# A nanobody against an IrrE N-terminal-like domain

An arginine on the target's last helix stood out at this site, offering a charged tip, a long aliphatic stem and places for hydrogen bonding. The target was an IrrE N-terminal-like domain-containing protein from Synechococcales, and the binder was a nanobody. Every structure and change in binding described here was computed rather than measured.

Target sequence: MSWEAIDVLRNKLTQAGVRVVQRDCSQRGLQGLYHPSSDTLVVCRSHRSPAQVWDTLAHEATHRMQRCIGGPISDRKHHRAMYSALARSHPAEVRSIRVYPRQQQLAELEARYTAKLPPRDVLQLFDRYCGAEVRV

Starting nanobody, numbered sequentially along the chain: QWQLVESGGGLVQAGGSLRLSCTASGFISSGSRMAWYRQTAGNEREWVAFIRLSGYTNYAKSVKGRFTISRDNAKNTVYLQMNSLKPEDTAVYYCATIDFAFLDEESVHWGQGTPVTVSS

Modelled complex:
């Protein structure tokens, strides 16, 4: 994980009109937040590694992709695969999804799974859903 | 299944305007996007703009501010309003739908194309 991938994703977000800010966050344990109504993405300054920054940025960018679509970024087949993969690799993250209201659990599954993808895949998805993807 | 039919192409002087239309005769899934591409001889198709059922739009940098994509869901029709046309906008314009694919290869369904010529 490198600062280059973080910079590329941040630039794609700003080019798409997202206000990306870093600031101290008062809520304990909060790593980041995406506000759809103002199109603002917050990365809290508590991270100590590029990997932690990337995980937060990619997670919140997934919520931005959900806004671009107007719904989930994937379908039922992919959602089952996401759940299974995440349950094997990060079971605590699957368990913690249940603290969300039922209506939000699918969106959180997508964001947690997508943040674990290779950076190249996250950048491709952002271009596909929110960017100027021209591959034919 | 479904077909995409473009219309509105033609010859226009630089600085002029054209409005392209694309009508779909079948089902368009909610996750898909409708898009315009263009192609000059010997080159790959170049993306121009897309619109989603959500109303979200995006544009290639070369056309932003001059072209506007819109849709009429009742008529299953997407429009491309092209203003301030330049000779470099000369191309065959294709309507397309790009199906929802996540990381899988996207399925693209093409119209037949409508030629646009911008004379200087």
């Amino acid at each position: 994980m490198s600062w280059e991938a973080i910079d590329v994703l941040r630039n794609k977000l700003t080019q798409a009109g997202v206000r990306v800010v870093q600031r101290d966050c008062s809520q304990r344990g909060l790593q980041g937040l995406y506000h759809p109504s103002s199109d603002t993405l917050v990365v809290c300054r508590s991270h100590r590694s590029p990997a932690q920054v990337w995980d937060t940025l990619a997670h919140e960018a997934t919520h931005r992709m959900q806004r671009c679509i107007g719904g989930p970024i994937s379908d039922r087949k992919h959602h089952r695969a996401m759940y299974s993969a995440l349950a094997r690799s990060h079971p605590a993250e699957v368990r913690s999804i249940r603290v969300y209201p039922r209506q939000q659990q699918l969106a959180e599954l997508e964001a947690r799974y997508t943040a674990k993808l290779p950076p190249r895949d996250v950048l491709q998805l952002f271009d596909r859903y929110c960017g100027a993807e021209v591959r034919v | 299944q479904w077909q995409l039919v473009e219309s509105g192409g033609g010859l226009v002087q630089a600085g002029g305007s054209l409005r392209l239309s694309c009508t779909a005769s079948g089902f368009i899934s909610s996750g898909s996007r409708m898009a315009w591409y263009r192609q000059t001889a010997g080159n790959e198709r170049e993306w121009v703009a897309f619109i989603r059922l959500s109303g979200y739009t995006n544009y290639a940098k070369s056309v932003k501010g001059r072209f506007t994509i819109s849709r009429d869901n009742a008529k299953n029709t997407v429009y491309l309003q092209m203003n301030s046309l330049k000779p470099e906008d000369t191309a065959v314009y294709y309507c397309a739908t790009i199906d929802f694919a996540f990381l899988d290869e996207e399925s693209v369904h093409w119209g037949q194309g409508t030629p646009v010529t911008v004379s200087s």

That arginine, the target's Arg128, met the binder's CDR3 loop. CDR2 lay against target residues Cys68, Ile69, Tyr129 and Cys130, while the binder's framework covered Ala132 and Val136 in the target's tail. The starting nanobody served as the first working design, and each variant was compared with the working design of the moment.

## Around the target's Arg128 and Cys130

The first design carried N58G/E106L. The binder's Asn58 had hydrogen-bonded to the backbone of target Cys130, and its Glu106 had lain against Arg128 in a salt bridge. The pair was predicted to strengthen binding and became the working design. Gly58 had no lasting contact, and Leu106 only grazed the target's Arg128, Val134 and Arg135. Contacts were both gained and lost elsewhere, so the benefit may have come from a resettling of the interface.

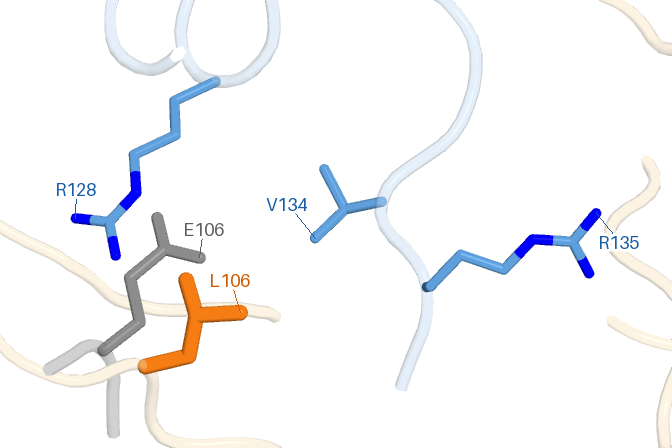
E106L is shown with the old side chain in gray, the new one in orange, and target residues Arg128, Val134 and Arg135 in blue. Each close-up shows one of several predicted models, with close polar atoms joined by dashes; the description keeps to bonds found in a majority of the models.

R52Y/L106R replaced that leucine along with the binder's Arg52, which had touched target Ile69 and Tyr129 and hydrogen-bonded to the backbone of Arg128 and Tyr129. This design came out far behind in the prediction and was set aside. It could not be placed reliably on the target. Repulsion between the new Arg106 and the target's arginines was one possible cause.

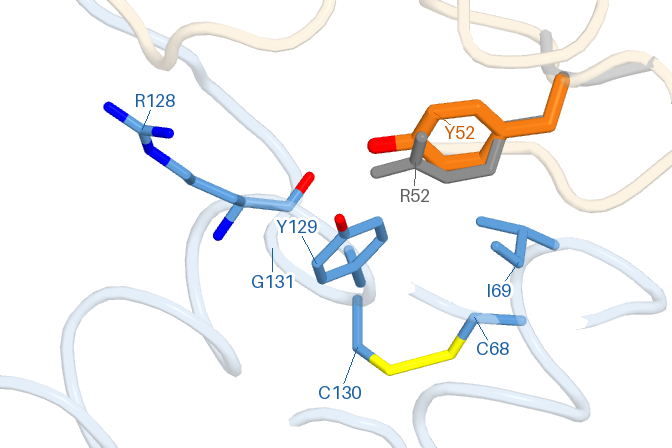
R52Y is overlaid on the earlier pose, near target Cys68, Ile69 and Tyr129.

## CDR3 and the surface near target His78

L53R/A101N changed the binder's Leu53, which had no steady partner, and Ala101, which brushed target Asp75 and Tyr129. The combination was expected to help, and both substitutions were carried forward. Asn101 rested against Asp75 and hydrogen-bonded to it, whereas Arg53 found no partner. An amide suits an acidic neighbor, although its contribution was not isolated.

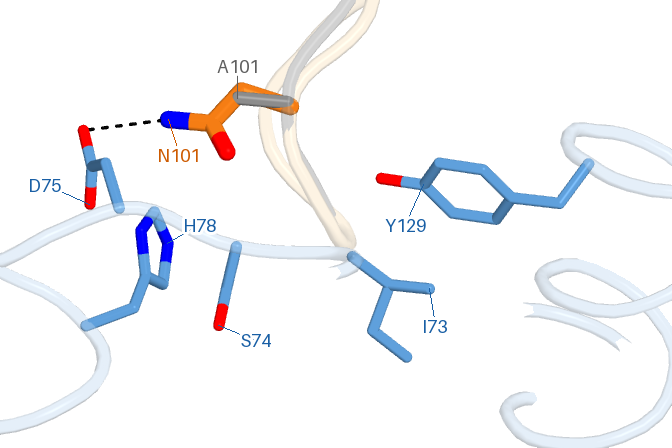
A101N is shown beside target Ser74, Asp75, His78 and Tyr129.

In I98W/F102I, the binder's Ile98 had touched target Val136. Its Phe102 had filled a pocket lined by the target's Ile73, Ser74, His78, Met82, Tyr113, Leu117 and Leu125, while its backbone hydrogen-bonded to Ile73, Arg128 and Tyr129. The design was predicted to bind far worse, with no dependable complex. Isoleucine may have underfilled the pocket, or tryptophan may have crowded the tail.

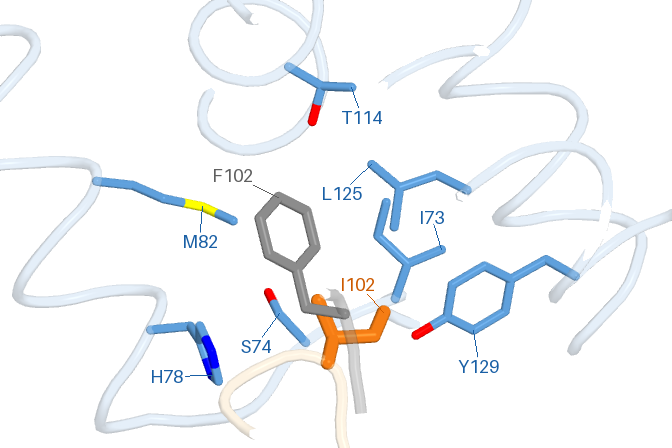
F102I is overlaid on the earlier pose, among target Ile73, His78, Met82 and Leu125.

N101F/D104E altered the asparagine facing target Asp75 and the binder's Asp104, which had hydrogen-bonded to target His78 and, through its backbone, to Arg128. These substitutions were predicted to weaken binding and were dropped. Phe101 lay against target Ser74, Asp75 and His78, but Glu104 kept only the backbone bond, and the binder's Phe102 lost touch with Ser74 and His78. The larger side chains probably disturbed the fit at the pocket's rim.

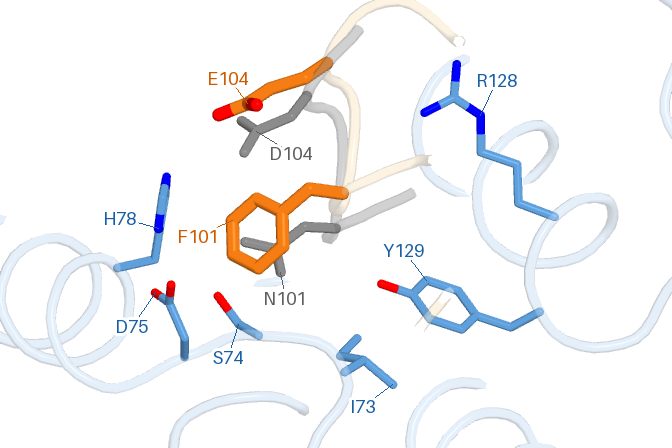
N101F/D104E is shown with target Ser74, Asp75, His78 and Arg128.

F102L/L106I exchanged the pocket phenylalanine and the binder's Leu106, which by now rested on target Arg128. The pair was expected to hurt greatly, and its position on the target was uncertain. Leucine is hydrophobic but lacks a broad, flat ring, which this pocket may have needed.

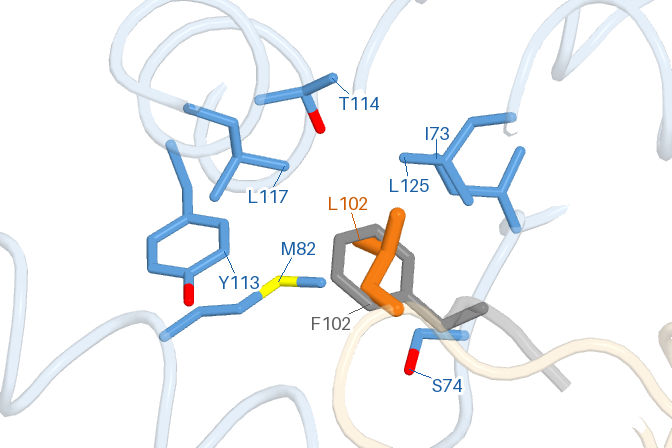
F102L is shown among target Ile73, Met82, Tyr113, Leu117 and Leu125.

## Along the target backbone from Arg128 to Ala132

R52W/L106E replaced the same leucine and the binder's Arg52, which in the working design touched target Cys130 and hydrogen-bonded to the backbone of Tyr129 and Gly131. It was predicted to diminish binding sharply, leaving no trustworthy contacts to inspect. Either the bulk of tryptophan or the charge of glutamate could have been responsible.

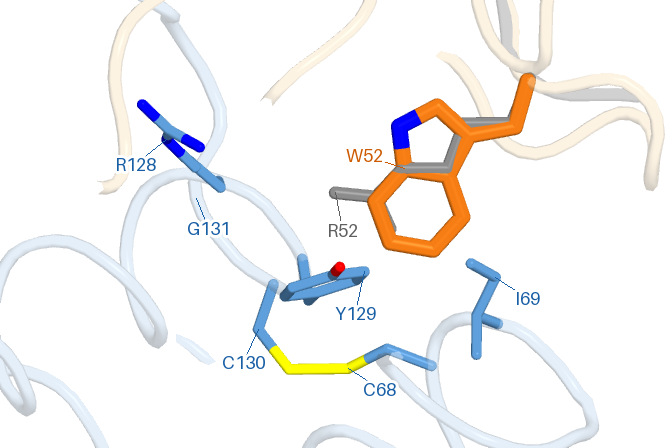
R52W is overlaid on the earlier pose, near target Tyr129, Cys130 and Gly131.

R33P/F100W involved both CDR1 and CDR3. The binder's Arg33 had hydrogen-bonded to the target backbone at Arg128, Gly131 and Ala132 and touched Val134, while its Phe100 had leaned on Arg128 and Tyr129. The design came out far behind in the prediction, without a settled binding geometry. Proline cannot donate those hydrogen bonds and tryptophan needs more room, so both were plausible liabilities.

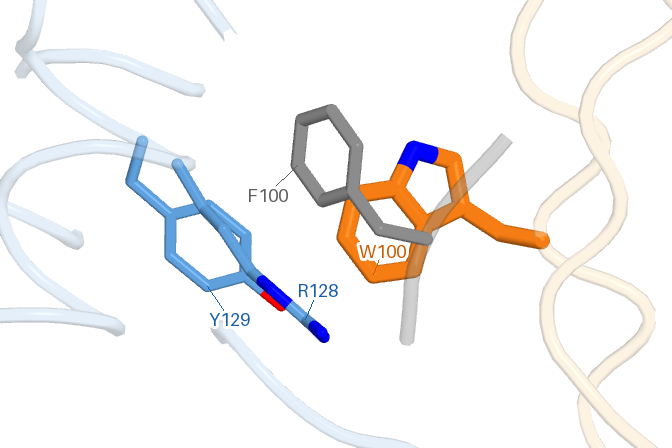
F100W is overlaid on the earlier pose, beside target Arg128 and Tyr129.

R52Y/G58N again replaced the backbone-binding Arg52, and restored asparagine where the binder's Gly58 had made no steady contact. This pair was predicted to boost binding and entered the working design. Tyr52 settled against target Cys68, Ile69 and Tyr129 and kept the bond to the Tyr129 backbone, while Asn58 touched target Ala132. Tyrosine seemed to suit a patch offering both nonpolar surface and a hydrogen-bond partner. In hindsight, L106R was the likelier problem in R52Y/L106R, though other positions also differed.

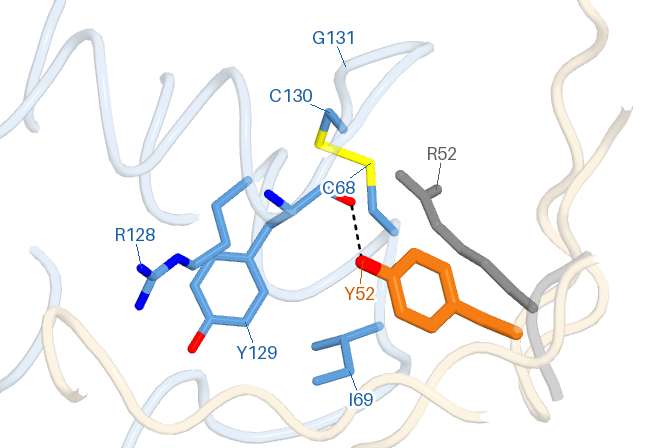
R52Y is shown with target Cys68, Ile69, Tyr129 and Cys130.

## CDR3 between Arg128 and the target's tail

L106E/S107I changed the binder's Leu106, still against target Arg128, and Ser107, which had no regular partner. It was predicted to bind much worse, and no convincing complex emerged. Lost nonpolar packing was a possible explanation, even though glutamate had formed a salt bridge here in the starting design.

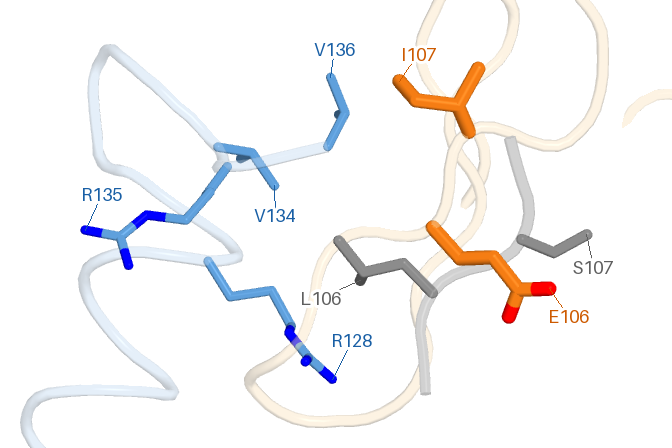
L106E/S107I is overlaid on the earlier pose, near target Arg128, Val134, Arg135 and Val136.

D99R/L106E paired the same exchange beside Arg128 with a charge reversal at the binder's Asp99, which had no steady target contact. This too was expected to hurt severely, and the binder's placement was unresolved. Three designs restoring Glu106 had now fared badly, casting suspicion on the substitution they shared.

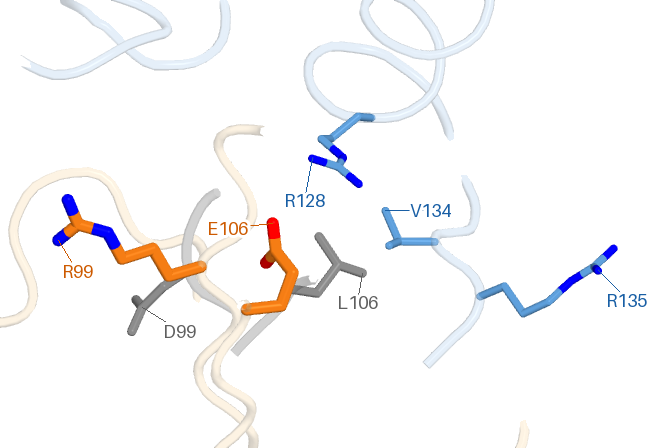
D99R/L106E is overlaid on the earlier pose, near target Arg128, Val134 and Arg135.

D99R/F100L/L106I combined that charge reversal with changes to the binder's Phe100, then touching target Arg128, Tyr129 and Val134, and Leu106, touching Arg128. It came out ahead in the prediction and became the working design. Leu100 kept those neighbors and added a hydrogen bond from its backbone to Arg128, while Ile106 spanned target Arg128, Val134 and Val136. Arg99 found no partner, and the binder's Asn101 lost its hold on Asp75.

Better packing against the tail's valines plausibly outweighed that loss. Since D99R and L106I were tolerated here, their earlier companions, L106E and F102L, looked the more damaging substitutions.

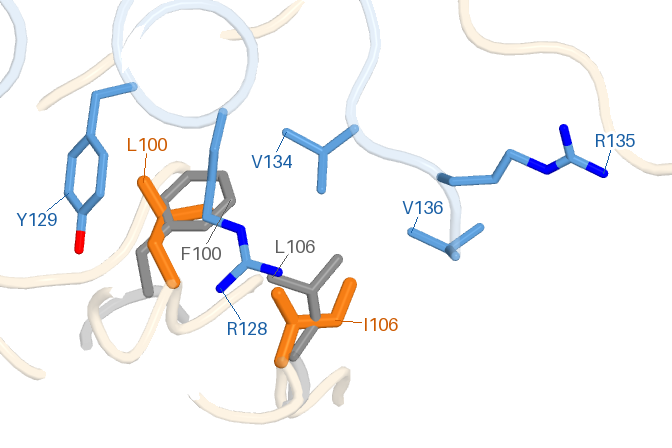
F100L/L106I is shown with target Arg128, Tyr129, Val134 and Val136.

## The pocket and the patch at target Cys68

S54R/F102M/D104T replaced the binder's Ser54, hydrogen-bonded to the backbone of target Cys68, along with the pocket phenylalanine and the aspartate bonded to target His78. The set was predicted to weaken binding greatly and gave no reliable arrangement. Methionine was the third nonaromatic replacement for Phe102 to fare poorly, which suggested a need for the ring, although none was tried alone.

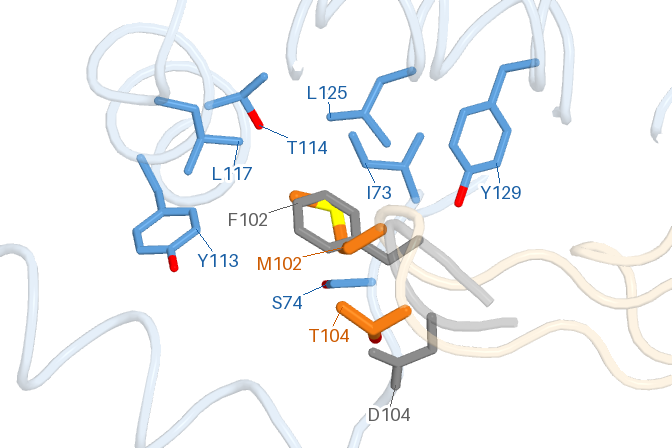
F102M/D104T is shown among target Ile73, Tyr113, Leu117 and Leu125.

Y52K/I106V changed the binder's tyrosine on target Cys68, Ile69 and Tyr129 and its isoleucine on Arg128, Val134 and Val136. The design was predicted to bind far worse, and its contacts could not be assigned with confidence. Lysine lacks a ring and valine has less reach, so packing may have suffered at both sites.

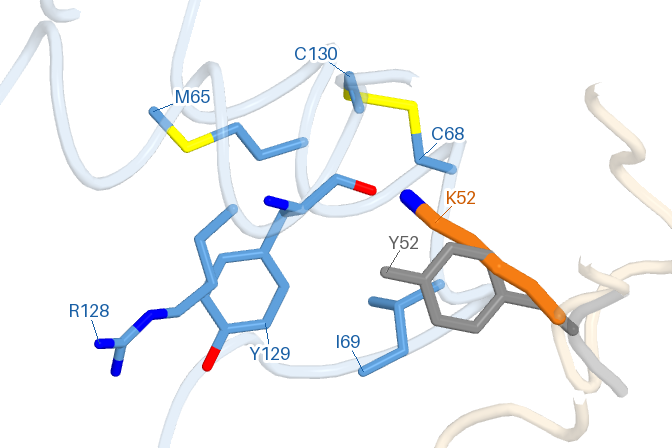
Y52K is overlaid on the earlier pose, near target Cys68, Ile69 and Tyr129.

S54A/Y56V replaced the serine bonded to target Cys68 and the binder's Tyr56, which had touched Cys68 and hydrogen-bonded to the backbone of Cys130. Predicted binding was about level, so the working design stayed. Ala54 touched target Gly70, Val56 still met Cys68, and the binder's Arg33 gained a bond to the backbone of target Gly131. The lost hydrogen bonds were apparently dispensable or compensated.

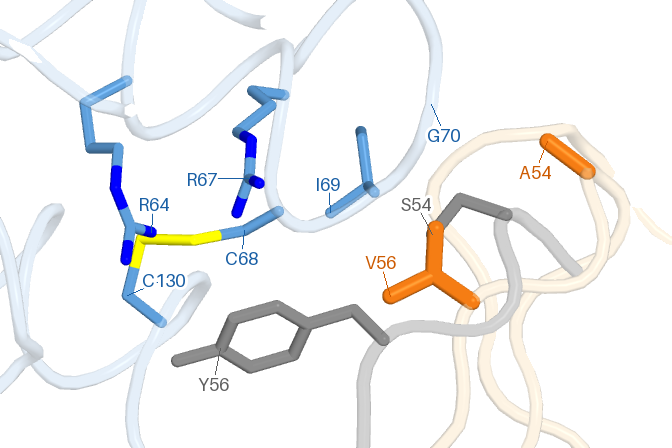
S54A/Y56V is shown with target Cys68, Gly70 and Cys130.

## The interface as a whole

The best design overall was the one obtained with D99R/F100L/L106I. It differed from the start by R52Y/L53R/D99R/F100L/A101N/E106I and was predicted to bind far better, with moderate confidence in the modelled interface.

Final sequence: QWQLVESGGGLVQAGGSLRLSCTASGFISSGSRMAWYRQTAGNEREWVAFIYRSGYTNYAKSVKGRFTISRDNAKNTVYLQMNSLKPEDTAVYYCATIRLNFLDEISVHWGQGTPVTVSS

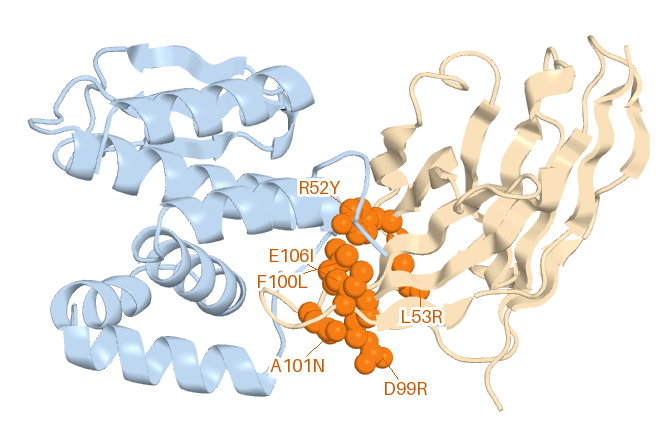
The final complex is shown with the target in pale blue, the binder in pale orange, and side chains differing from the start as orange spheres.

The predictions favored a binder with phenylalanine at 102, filling the pocket around target Met82 and Leu125, and aspartate at 104, reaching His78. They favored leucine at binder position 100 and isoleucine at 106, packed between target Arg128 and the tail's valines. The binder's Tyr52 combined packing with a bond to the target backbone, its Arg33 supplied another such bond, and its framework aromatics Tyr37, Trp47 and Trp110 covered the tail. Binder positions 54 and 56 tolerated smaller side chains.

The predictions disfavored designs with a nonaromatic residue at 102, a charge at 106, tryptophan or lysine at 52, proline at 33 with tryptophan at 100, or larger residues at both 101 and 104. Because substitutions always came in groups, each of these preferences remained an inference.